Biochemist: The target is an HPt domain-containing protein from Persicobacter.

Target sequence: MSKLTDLTYLKSVCDGDSSFMTEMIETFLQGTPEIIDQLKVACKNQNWAEVGAVAHKVKPSITFMGIESMKDLILDIEHSGKDARNVEKLLGKIEEFENGCEMAYQELRETIAEINA

Starting antibody Fv, numbered sequentially along each chain: VH: EVQLQESGPSLVKPSQTLSLTCSVTGDKHPSSIWSWIRKFPGNKLEYMGYIDFLGNTYYHPSLKSRISITRDTSKNQYYLQLNSVTTEDTATYYCARGLLTYWGQGTSVTVSS VL: DIVLTQSPATLSVTPGDSVSLSCRASQSVEFYLHWYQQKSHESPRLLIKYTSSLESGIPSRFSGSGSGTDFTLSINSVETEDFGMYFCQQSFSNPYTFGGGTKLEIK

Structure prediction before any mutation:
């Protein structure tokens, strides 16, 4: 079974500081659901520029958590919003991104439990 | 050792804006998240919000219309702005690093005519 | 908001006694429950993170246990420097919330 998250990069940034690594993961877990809600609200209000801006802000978090399966999707959401292209499919893409993140949350919570056991 | 120091006015008039600064020294990692917490008379603690390493903010829903948390990473300073204060905003204000791991010493703020 | 209820509100003890402080959450916070000490005119100090992980520099007479909704901070053989306020705090969901505190005082 393949992991959705690859924390190799995060571990290198944290330089073996597991408390700092926990803080980074917790920031993702706490903040990302609210960012996804912002994406959905902006999309439903047809505010495409805002979809692009919010997607742009969440991209670094995907990189830090090593969620490679979601990287192309969040880029596509960003560009679709910025260019106002393919917007009829955009809500479905945001929901796909949400589902991918939900599965990553489970892995990350297990990682926090292992770090703090 | 990470050290946090709050600074700002100790007295603010109702309807004015409260502005506080958190100055940070000794931090080994550039930053993760930075929080503001206040303690009311009677020992009630309220989490006010945070700013994270990406510049994203979270604000307590009851404060959302009048709070702003910002930063200047080149100065290692983090700022709280609370608009339209009332006497109910009288409290000791703390900044904290991370998930409340390191706290500043606190600054007492009184809102009074 | 997740409400944390601490009991007792005040606990009067003699140095050398062992004590337990309770924190009950209105809904599960899993293991995201932390304990702080605050002495008069000082800032809060983190004692226990994630239910049971002792923060560096905190004496081993402090320990934490529990899960879900029921949590306990234990102090084995209270020392005179331990008197003060104790707060629990959850980081399971925003907004983070604190308990109302337990005052540990000398009898």
């Amino acid at each position: 079974m393949s992991k959705l998250t690859d924390l190799t990069y995060l571990k290198s940034v944290c330089d073996g500081d597991s408390s700092f690594m926990t803080e980074m993961i917790e920031t993702f877990l706490q903040g990302t659901p609210e960012i996804i809600d912002q994406l959905k609200v902006a999309c439903k209000n047809q505010n495409w520029a805002e979809v692009g801006a919010v997607a742009h802000k969440v991209k670094p978090s995907i990189t830090f958590m090593g969620i490679e399966s979601m990287k192309d999707l969040i880029l596509d959401i960003e560009h679709s919003g910025k260019d106002a292209r393919n917007v009829e499919k955009l809500l479905g893409k945001i929901e796909e991104f949400e589902n991918g993140c939900e599965m990553a949350y489970q892995e990350l919570r297990e990682t926090i439990a292992e770090i703090n056991a | 050792e990470v050290q946090l120091q709050e600074s700002g006015p100790s007295l603010v008039k109702p309807s004015q804006t409260l502005s506080l600064t958190c100055s940070v020294t000794g931090d080994k990692h550039p930053s993760s998240i930075w929080s503001w917490i206040r303690k009311f008379p009677g020992n009630k603690l309220e989490y006010m919000g945070y700013i994270d390493f990406l510049g994203n903010t979270y604000y307590h829903p009851s404060l959302k219309s009048r709070i702003s948390i910002t930063r200047d990473t080149s100065k290692n300073q983090y700022y709280l702005q609370l608009n339209s204060v009332t006497t109910e905003d009288t409290a000791t204000y703390y900044c904290a690093r991370g998930l409340l791991t390191y706290w500043g010493q606190g600054t007492s703020v009184t809102v009074s005519s | 908001d997740i409400v944390l209820t601490q009991s007792p509100a005040t606990l009067s003890v003699t140095p050398g006694d062992s004590v337990s402080l309770s924190c009950r959450a209105s809904q599960s916070v899993e293991f995201y429950l932390h304990w702080y000490q605050q002495k008069s005119h000082e800032s809060p100090r983190l004692l226990i993170k994630y239910t049971s992980s002792l923060e560096s520099g905190i004496p081993s007479r402090f320990s934490g246990s529990g899960s879900g909704t029921d949590f306990t901070l234990s102090i084995n053989s209270v020392e005179t420097e331990d008197f003060g306020m104790y707060f629990c705090q959850q980081s399971f969901s925003n907004p983070y919330t604190f308990g109302g505190g337990t005052k540990l005082e000398i009898k």

Structural biologist: All structures and binding effects here are computed estimates that experiments would have to confirm.

Biochemist: What does the first trial, heavy-chain Phe53Trp in CDR-H2, do?

Structural biologist: Predicted affinity is essentially unchanged. Phenylalanine lies against target Met24 and Phe64, and the larger tryptophan also reaches Thr27. Either ring seems to suit this hydrophobic patch, and the starting design remains the current lead.

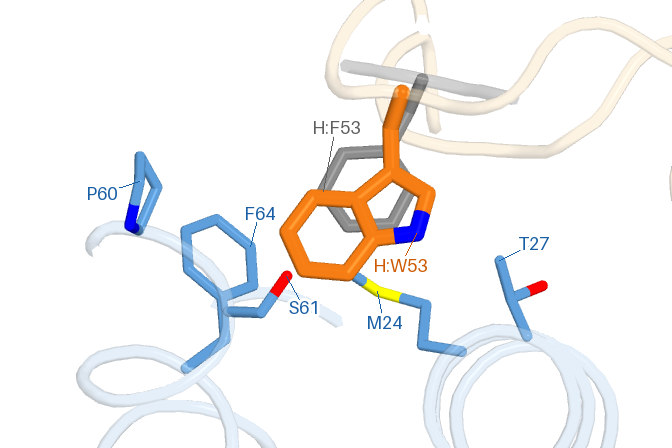
Heavy-chain Phe53Trp near target Met24, Thr27 and Phe64, with the old side chain gray, the new one orange and target residues blue. Throughout, dashed lines are the polar contacts of just the one model drawn; some don't hold up in repeat predictions, and the text doesn't count them.

Biochemist: And light-chain Tyr50Asn in CDR-L2?

Structural biologist: Predicted affinity decreases sharply. Tyrosine rests on target Thr22 and Asn116 and hydrogen-bonds to Glu26. Asparagine is probably too short to do both jobs, though the variant cannot be placed reliably. We keep tyrosine.

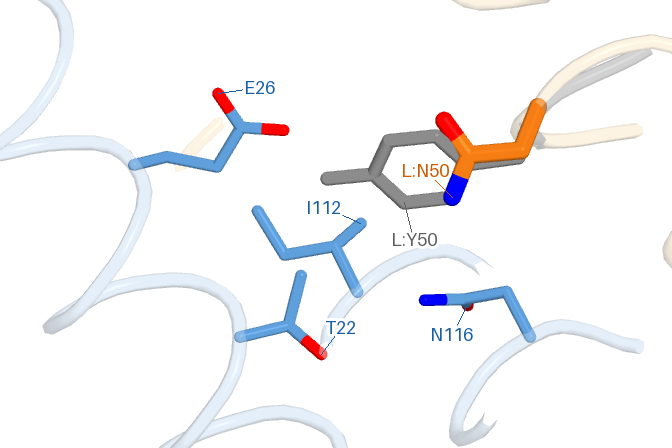
Light-chain Tyr50Asn, overlaid on the earlier pose, near target Thr22, Glu26 and Asn116.

Biochemist: What about light-chain Ser53Asn, in the same loop?

Structural biologist: The modelled interface is about as good as before. Serine only grazes target Asn116, whereas asparagine hydrogen-bonds to it. Such a bond may merely replace one with water. Serine stays.

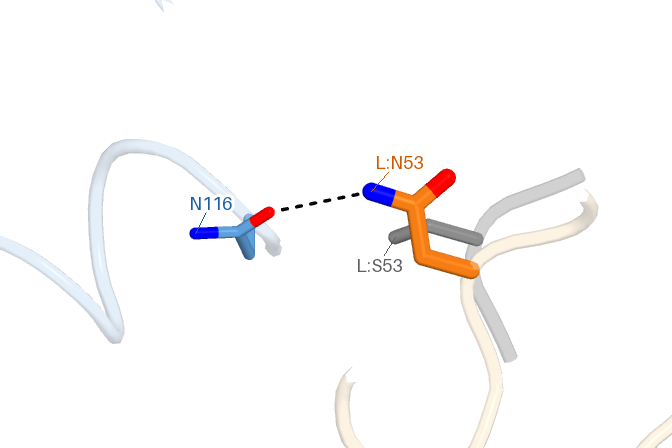
Light-chain Ser53Asn beside target Asn116.

Biochemist: Suppose we combine heavy-chain Gly98His and light-chain Ser93Thr, in the CDR3 loops.

Structural biologist: The pair is predicted to impair binding severely and is dropped. The original residues just brush target Glu23 and Gln30, respectively. Histidine might crowd the space glycine leaves, but the pose is uncertain and neither mutation is isolated.

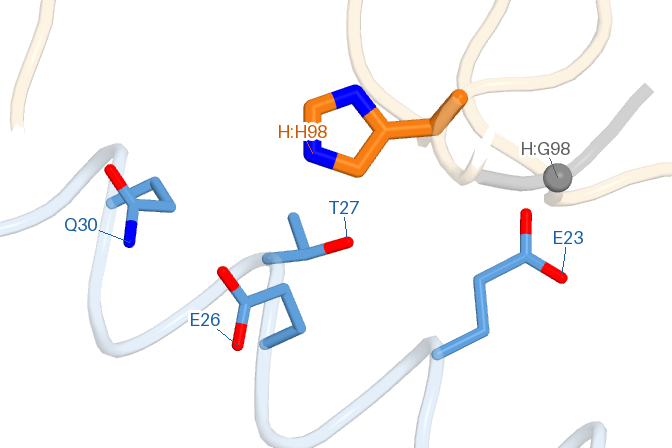
Heavy-chain Gly98His near target Glu23, Glu26 and Thr27.

Biochemist: How does heavy-chain Ile33Glu fare with light-chain Tyr96Arg?

Structural biologist: Predicted affinity is lower, so the current lead stands. The CDR-H1 isoleucine sits against target Thr27, and the CDR-L3 tyrosine skims Gln30. Replacing a packing residue with a charge could be costly, but without a trustworthy pose or separate variants, the cause is unclear.

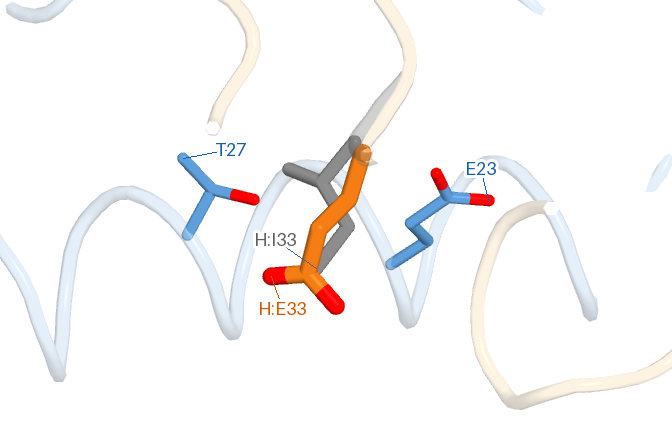
Heavy-chain Ile33Glu near target Glu23 and Thr27.

Biochemist: And light-chain Ser91Tyr with Phe92Leu, both in CDR-L3?

Structural biologist: Predicted binding holds level, and neither is adopted. Both original residues hydrogen-bond to target Gln30 through their backbones. The new tyrosine keeps its bond and leans on Glu26, while leucine loses its bond. Gains and losses may cancel.

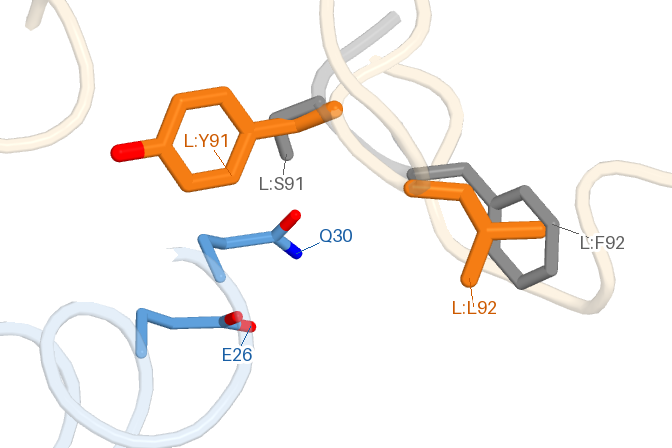
Light-chain Ser91Tyr and Phe92Leu near target Glu26 and Gln30.

Biochemist: What happens with heavy-chain Gly98Glu plus light-chain Asn94Gly?

Structural biologist: This variant is predicted to bind much more weakly and is discarded. The glycine borders target Glu23, and the CDR-L3 asparagine lightly touches Gln30 and Glu34. Glutamate could repel Glu23, and a new glycine could loosen CDR-L3, but no dependable pose emerges to support either idea.

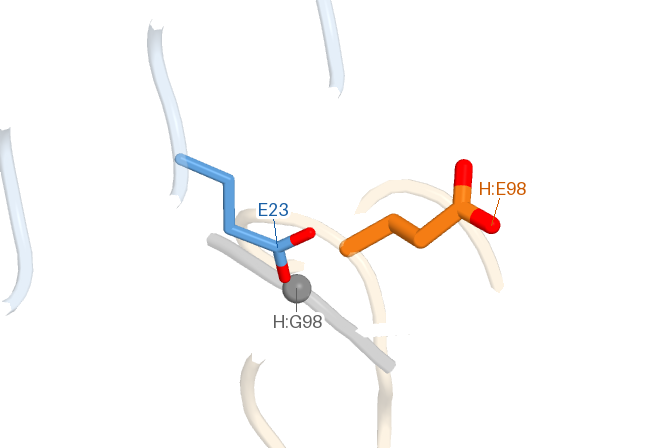
Heavy-chain Gly98Glu beside target Glu23.

Biochemist: What about heavy-chain Tyr50Glu with light-chain Phe31Glu?

Structural biologist: The modelled interface deteriorates badly, leaving the placement in doubt. The CDR-H2 tyrosine grazes target Gln30 and Gly31, while the CDR-L1 phenylalanine covers Ile112 and Ala113. Together the mutations probably sacrifice nonpolar contact and bring negative charge to an acidic surface. Both rings stay.

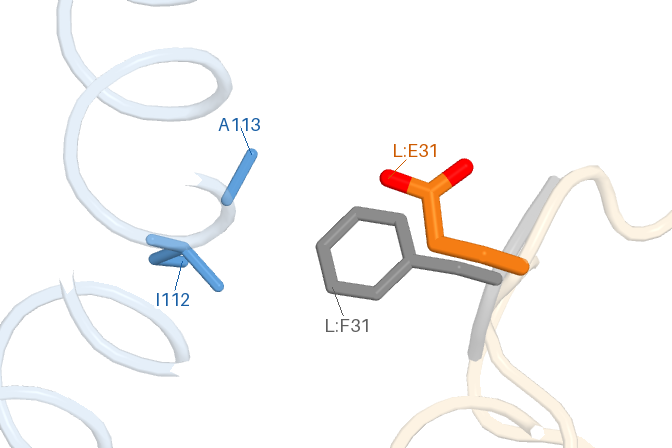
Light-chain Phe31Glu, overlaid on the earlier pose, near target Ile112 and Ala113.

Biochemist: How about heavy-chain Asn56Phe in CDR-H2?

Structural biologist: Predicted affinity increases. Asparagine hardly reaches target Ile35 and Lys57, but phenylalanine nestles against both, along with Val54 and Val58. The ring likely buries a hydrophobic patch that the small amide leaves open. The backbone of heavy-chain Gly55 also gains a hydrogen bond to target Lys57. This becomes the current lead.

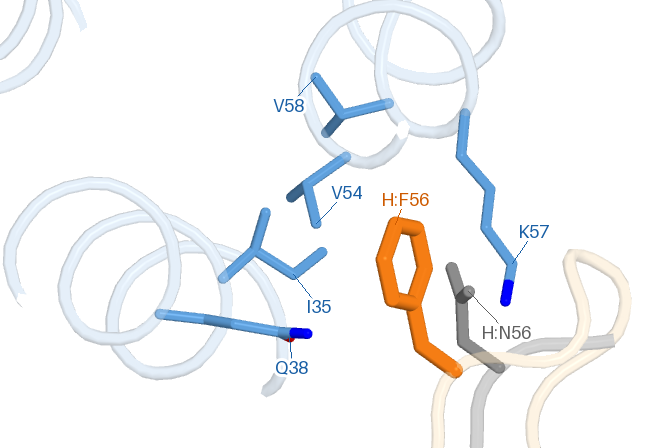
Heavy-chain Asn56Phe among target Ile35, Val54, Lys57 and Val58.

Biochemist: From there, what do heavy-chain Phe56Ile and Gly98Ser do?

Structural biologist: Together they are predicted to impair binding and are set aside. Of the ring's partners, isoleucine retains only target Ile35. Serine presses against target Glu23 but loses glycine's backbone hydrogen bond to it. Either loss could matter.

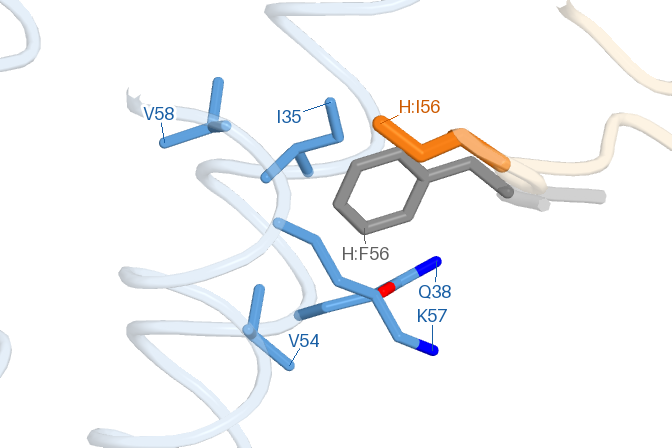
Heavy-chain Phe56Ile near target Ile35, Val54, Lys57 and Val58.

Biochemist: And heavy-chain Ser32Arg with light-chain Phe31His, in the CDR1 loops?

Structural biologist: Predicted affinity decreases, so neither is kept. Arginine trades serine's hydrogen bond to target Glu23 for a salt bridge with Asp17 and contact with Phe20. The more polar histidine leaves target Ile112 and scarcely meets Ala113. The new contacts apparently cannot offset the combined losses.

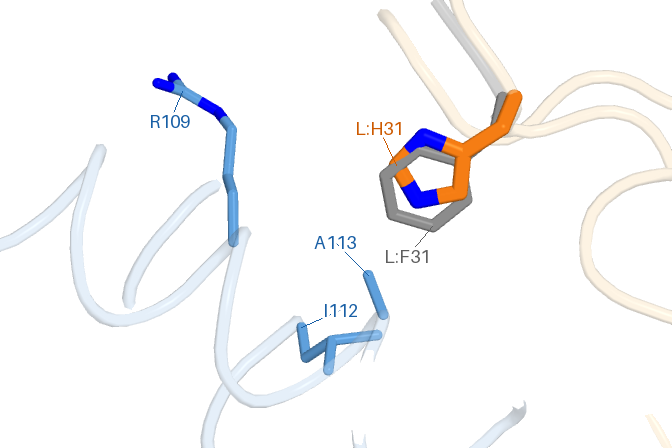
Light-chain Phe31His near target Arg109, Ile112 and Ala113.

Biochemist: What does heavy-chain Phe56Tyr do?

Structural biologist: It is predicted to bind more weakly than the current lead. Tyrosine hydrogen-bonds to the backbone of target Lys57 and Val58 and still leans on Lys57, but loses the packing against Ile35, Val54 and Val58. Satisfying the hydroxyl may draw the ring off the hydrophobic patch. We keep phenylalanine.

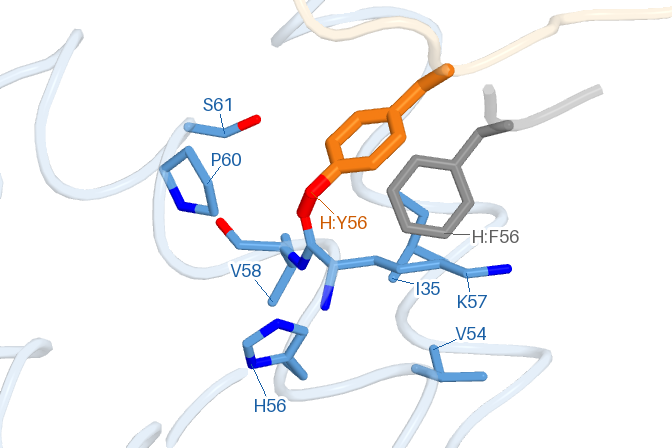
Heavy-chain Phe56Tyr near target Ile35, Val54, Lys57 and Val58.

Biochemist: And heavy-chain Phe56Asp?

Structural biologist: Predicted affinity is far lower, with no reliable pose. Although target Lys57 is nearby, a short, charged aspartate presumably cannot replace the ring against Ile35, Val54 and Val58. The current lead is unchanged.

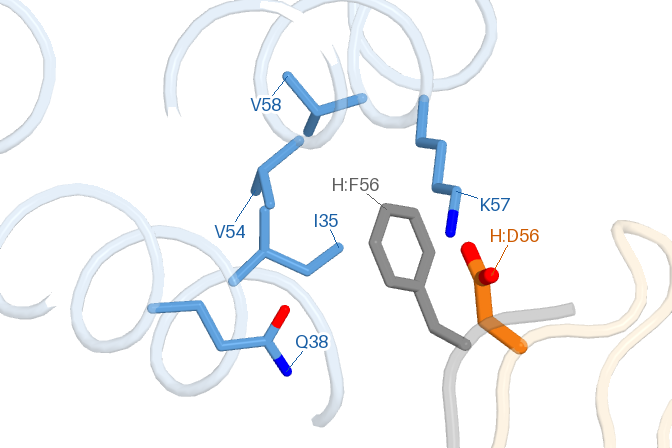
Heavy-chain Phe56Asp near target Ile35, Val54, Lys57 and Val58.

Biochemist: What about light-chain Tyr32Phe in CDR-L1?

Structural biologist: The modelled interface improves. Tyrosine lies against target Glu26 and Arg109, and phenylalanine keeps both while adding Ile112. Without its hydroxyl, the ring probably settles more easily beside that nonpolar side chain. Light-chain Phe92 also gains contact with target Arg109. This is now the current lead.

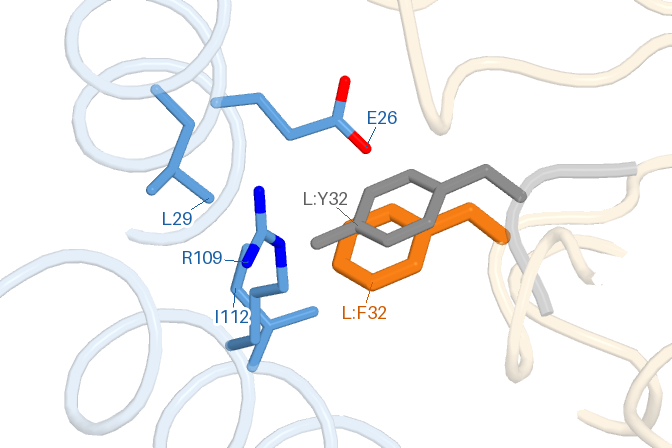
Light-chain Tyr32Phe among target Glu26, Leu29, Arg109 and Ile112.

Biochemist: How does heavy-chain Leu54Ser fare, in CDR-H2?

Structural biologist: There is no appreciable change in predicted affinity. Leucine touches target Pro60 and hydrogen-bonds to Lys57 through its own backbone. Serine gives up Pro60 and bonds to the backbone of Lys57, suggesting that bulk is dispensable here. Leucine remains.

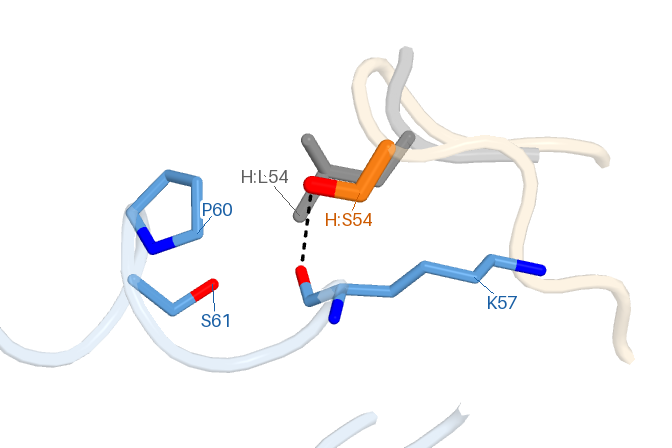
Heavy-chain Leu54Ser near target Lys57, Pro60 and Ser61.

Biochemist: And heavy-chain Ser31Leu in CDR-H1?

Structural biologist: It is predicted to bind about as tightly as the current lead, which we keep. Serine skims target Phe20 and Met24, while leucine packs against both, plus Val13 and Phe64. Heavy-chain Phe56 loses contact with target Val54, but the contacts do not clearly explain the lack of gain.

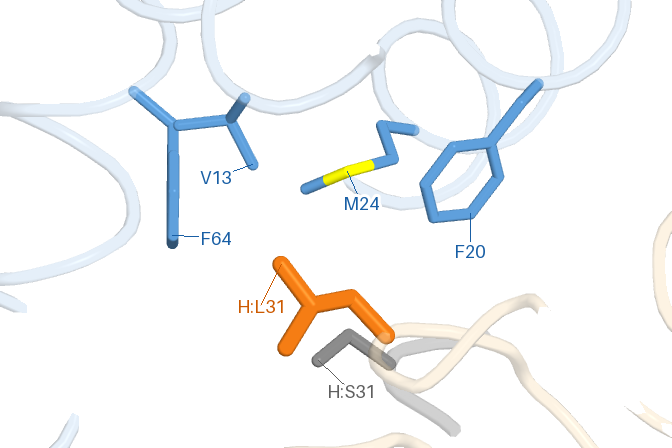
Heavy-chain Ser31Leu among target Val13, Phe20, Met24 and Phe64.

Biochemist: What about heavy-chain Tyr58Phe with light-chain Tyr96Arg?

Structural biologist: Predicted affinity increases greatly, and both mutations enter the current lead. In CDR-H2, tyrosine rests on target Glu34, and phenylalanine extends that contact to Gly31 and Ile35. In CDR-L3, arginine replaces tyrosine's hydrogen bond to target Glu26 and contact with Gln30 with a salt bridge to Glu26. Heavy-chain Ser31 and Ser32 gain hydrogen bonds to target Glu23, while heavy-chain Arg97 loses its salt bridge there.

Better packing and charge pairing may both contribute, but neither mutation is isolated. The same arginine accompanies a predicted loss alongside heavy-chain Ile33Glu, so context appears to matter.

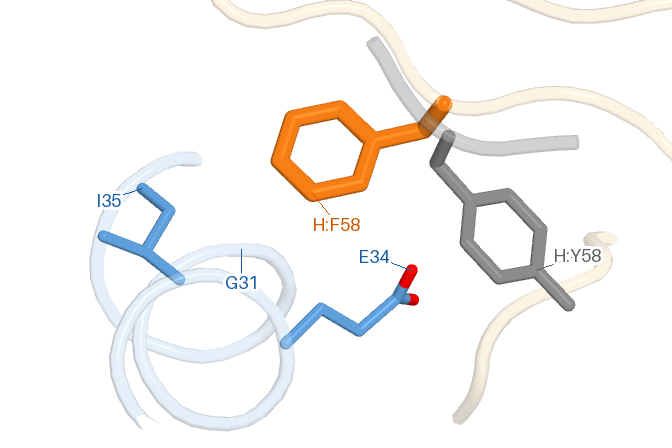
Heavy-chain Tyr58Phe against target Gly31, Glu34 and Ile35.

Biochemist: Which design is best overall?

Structural biologist: That one, carrying heavy-chain Asn56Phe and Tyr58Phe with light-chain Tyr32Phe and Tyr96Arg. It is predicted to bind far more tightly than the starting design, and its interface is modelled with confidence.

Final sequence: VH: EVQLQESGPSLVKPSQTLSLTCSVTGDKHPSSIWSWIRKFPGNKLEYMGYIDFLGFTFYHPSLKSRISITRDTSKNQYYLQLNSVTTEDTATYYCARGLLTYWGQGTSVTVSS VL: DIVLTQSPATLSVTPGDSVSLSCRASQSVEFFLHWYQQKSHESPRLLIKYTSSLESGIPSRFSGSGSGTDFTLSINSVETEDFGMYFCQQSFSNPRTFGGGTKLEIK

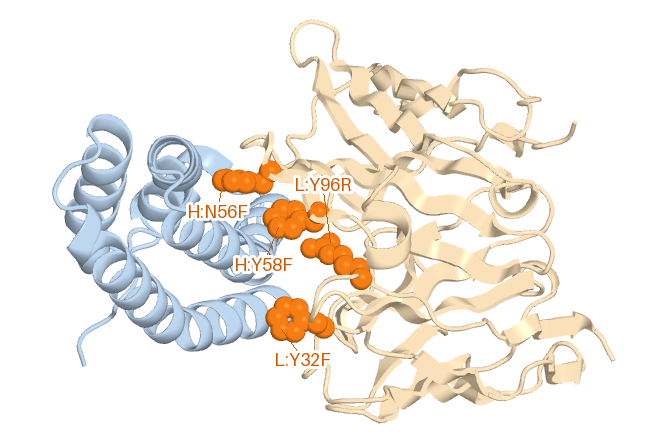
The whole final complex, with the target pale blue, the binder pale orange and side chains that differ from the start as orange spheres.

Biochemist: So what does this target want from a binder?

Structural biologist: The predictions favor nonpolar rings on the hydrophobic patches of its helices. Heavy-chain Phe56 covers target Ile35, Val54, Lys57 and Val58, with heavy-chain Phe58 alongside. Light-chain Phe31 and Phe32 gather around target Ile112, and heavy-chain position 53 accepts phenylalanine or tryptophan against target Met24 and Phe64.

Between those patches, the favored design supplies polar partners. Heavy-chain Ser31 and Ser32 meet target Glu23, light-chain Tyr50 and Arg96 meet target Glu26, and the CDR-L3 backbone binds target Gln30.

The predictions argue against tyrosine or small polar residues at heavy-chain 56, a hydroxyl on the light-chain 32 ring, and asparagine at light-chain 50. More tentatively, since these come from paired mutations, they favor keeping heavy-chain Gly98 and avoiding new acidic residues near the target's glutamates. Extra contacts alone do not ensure higher predicted affinity.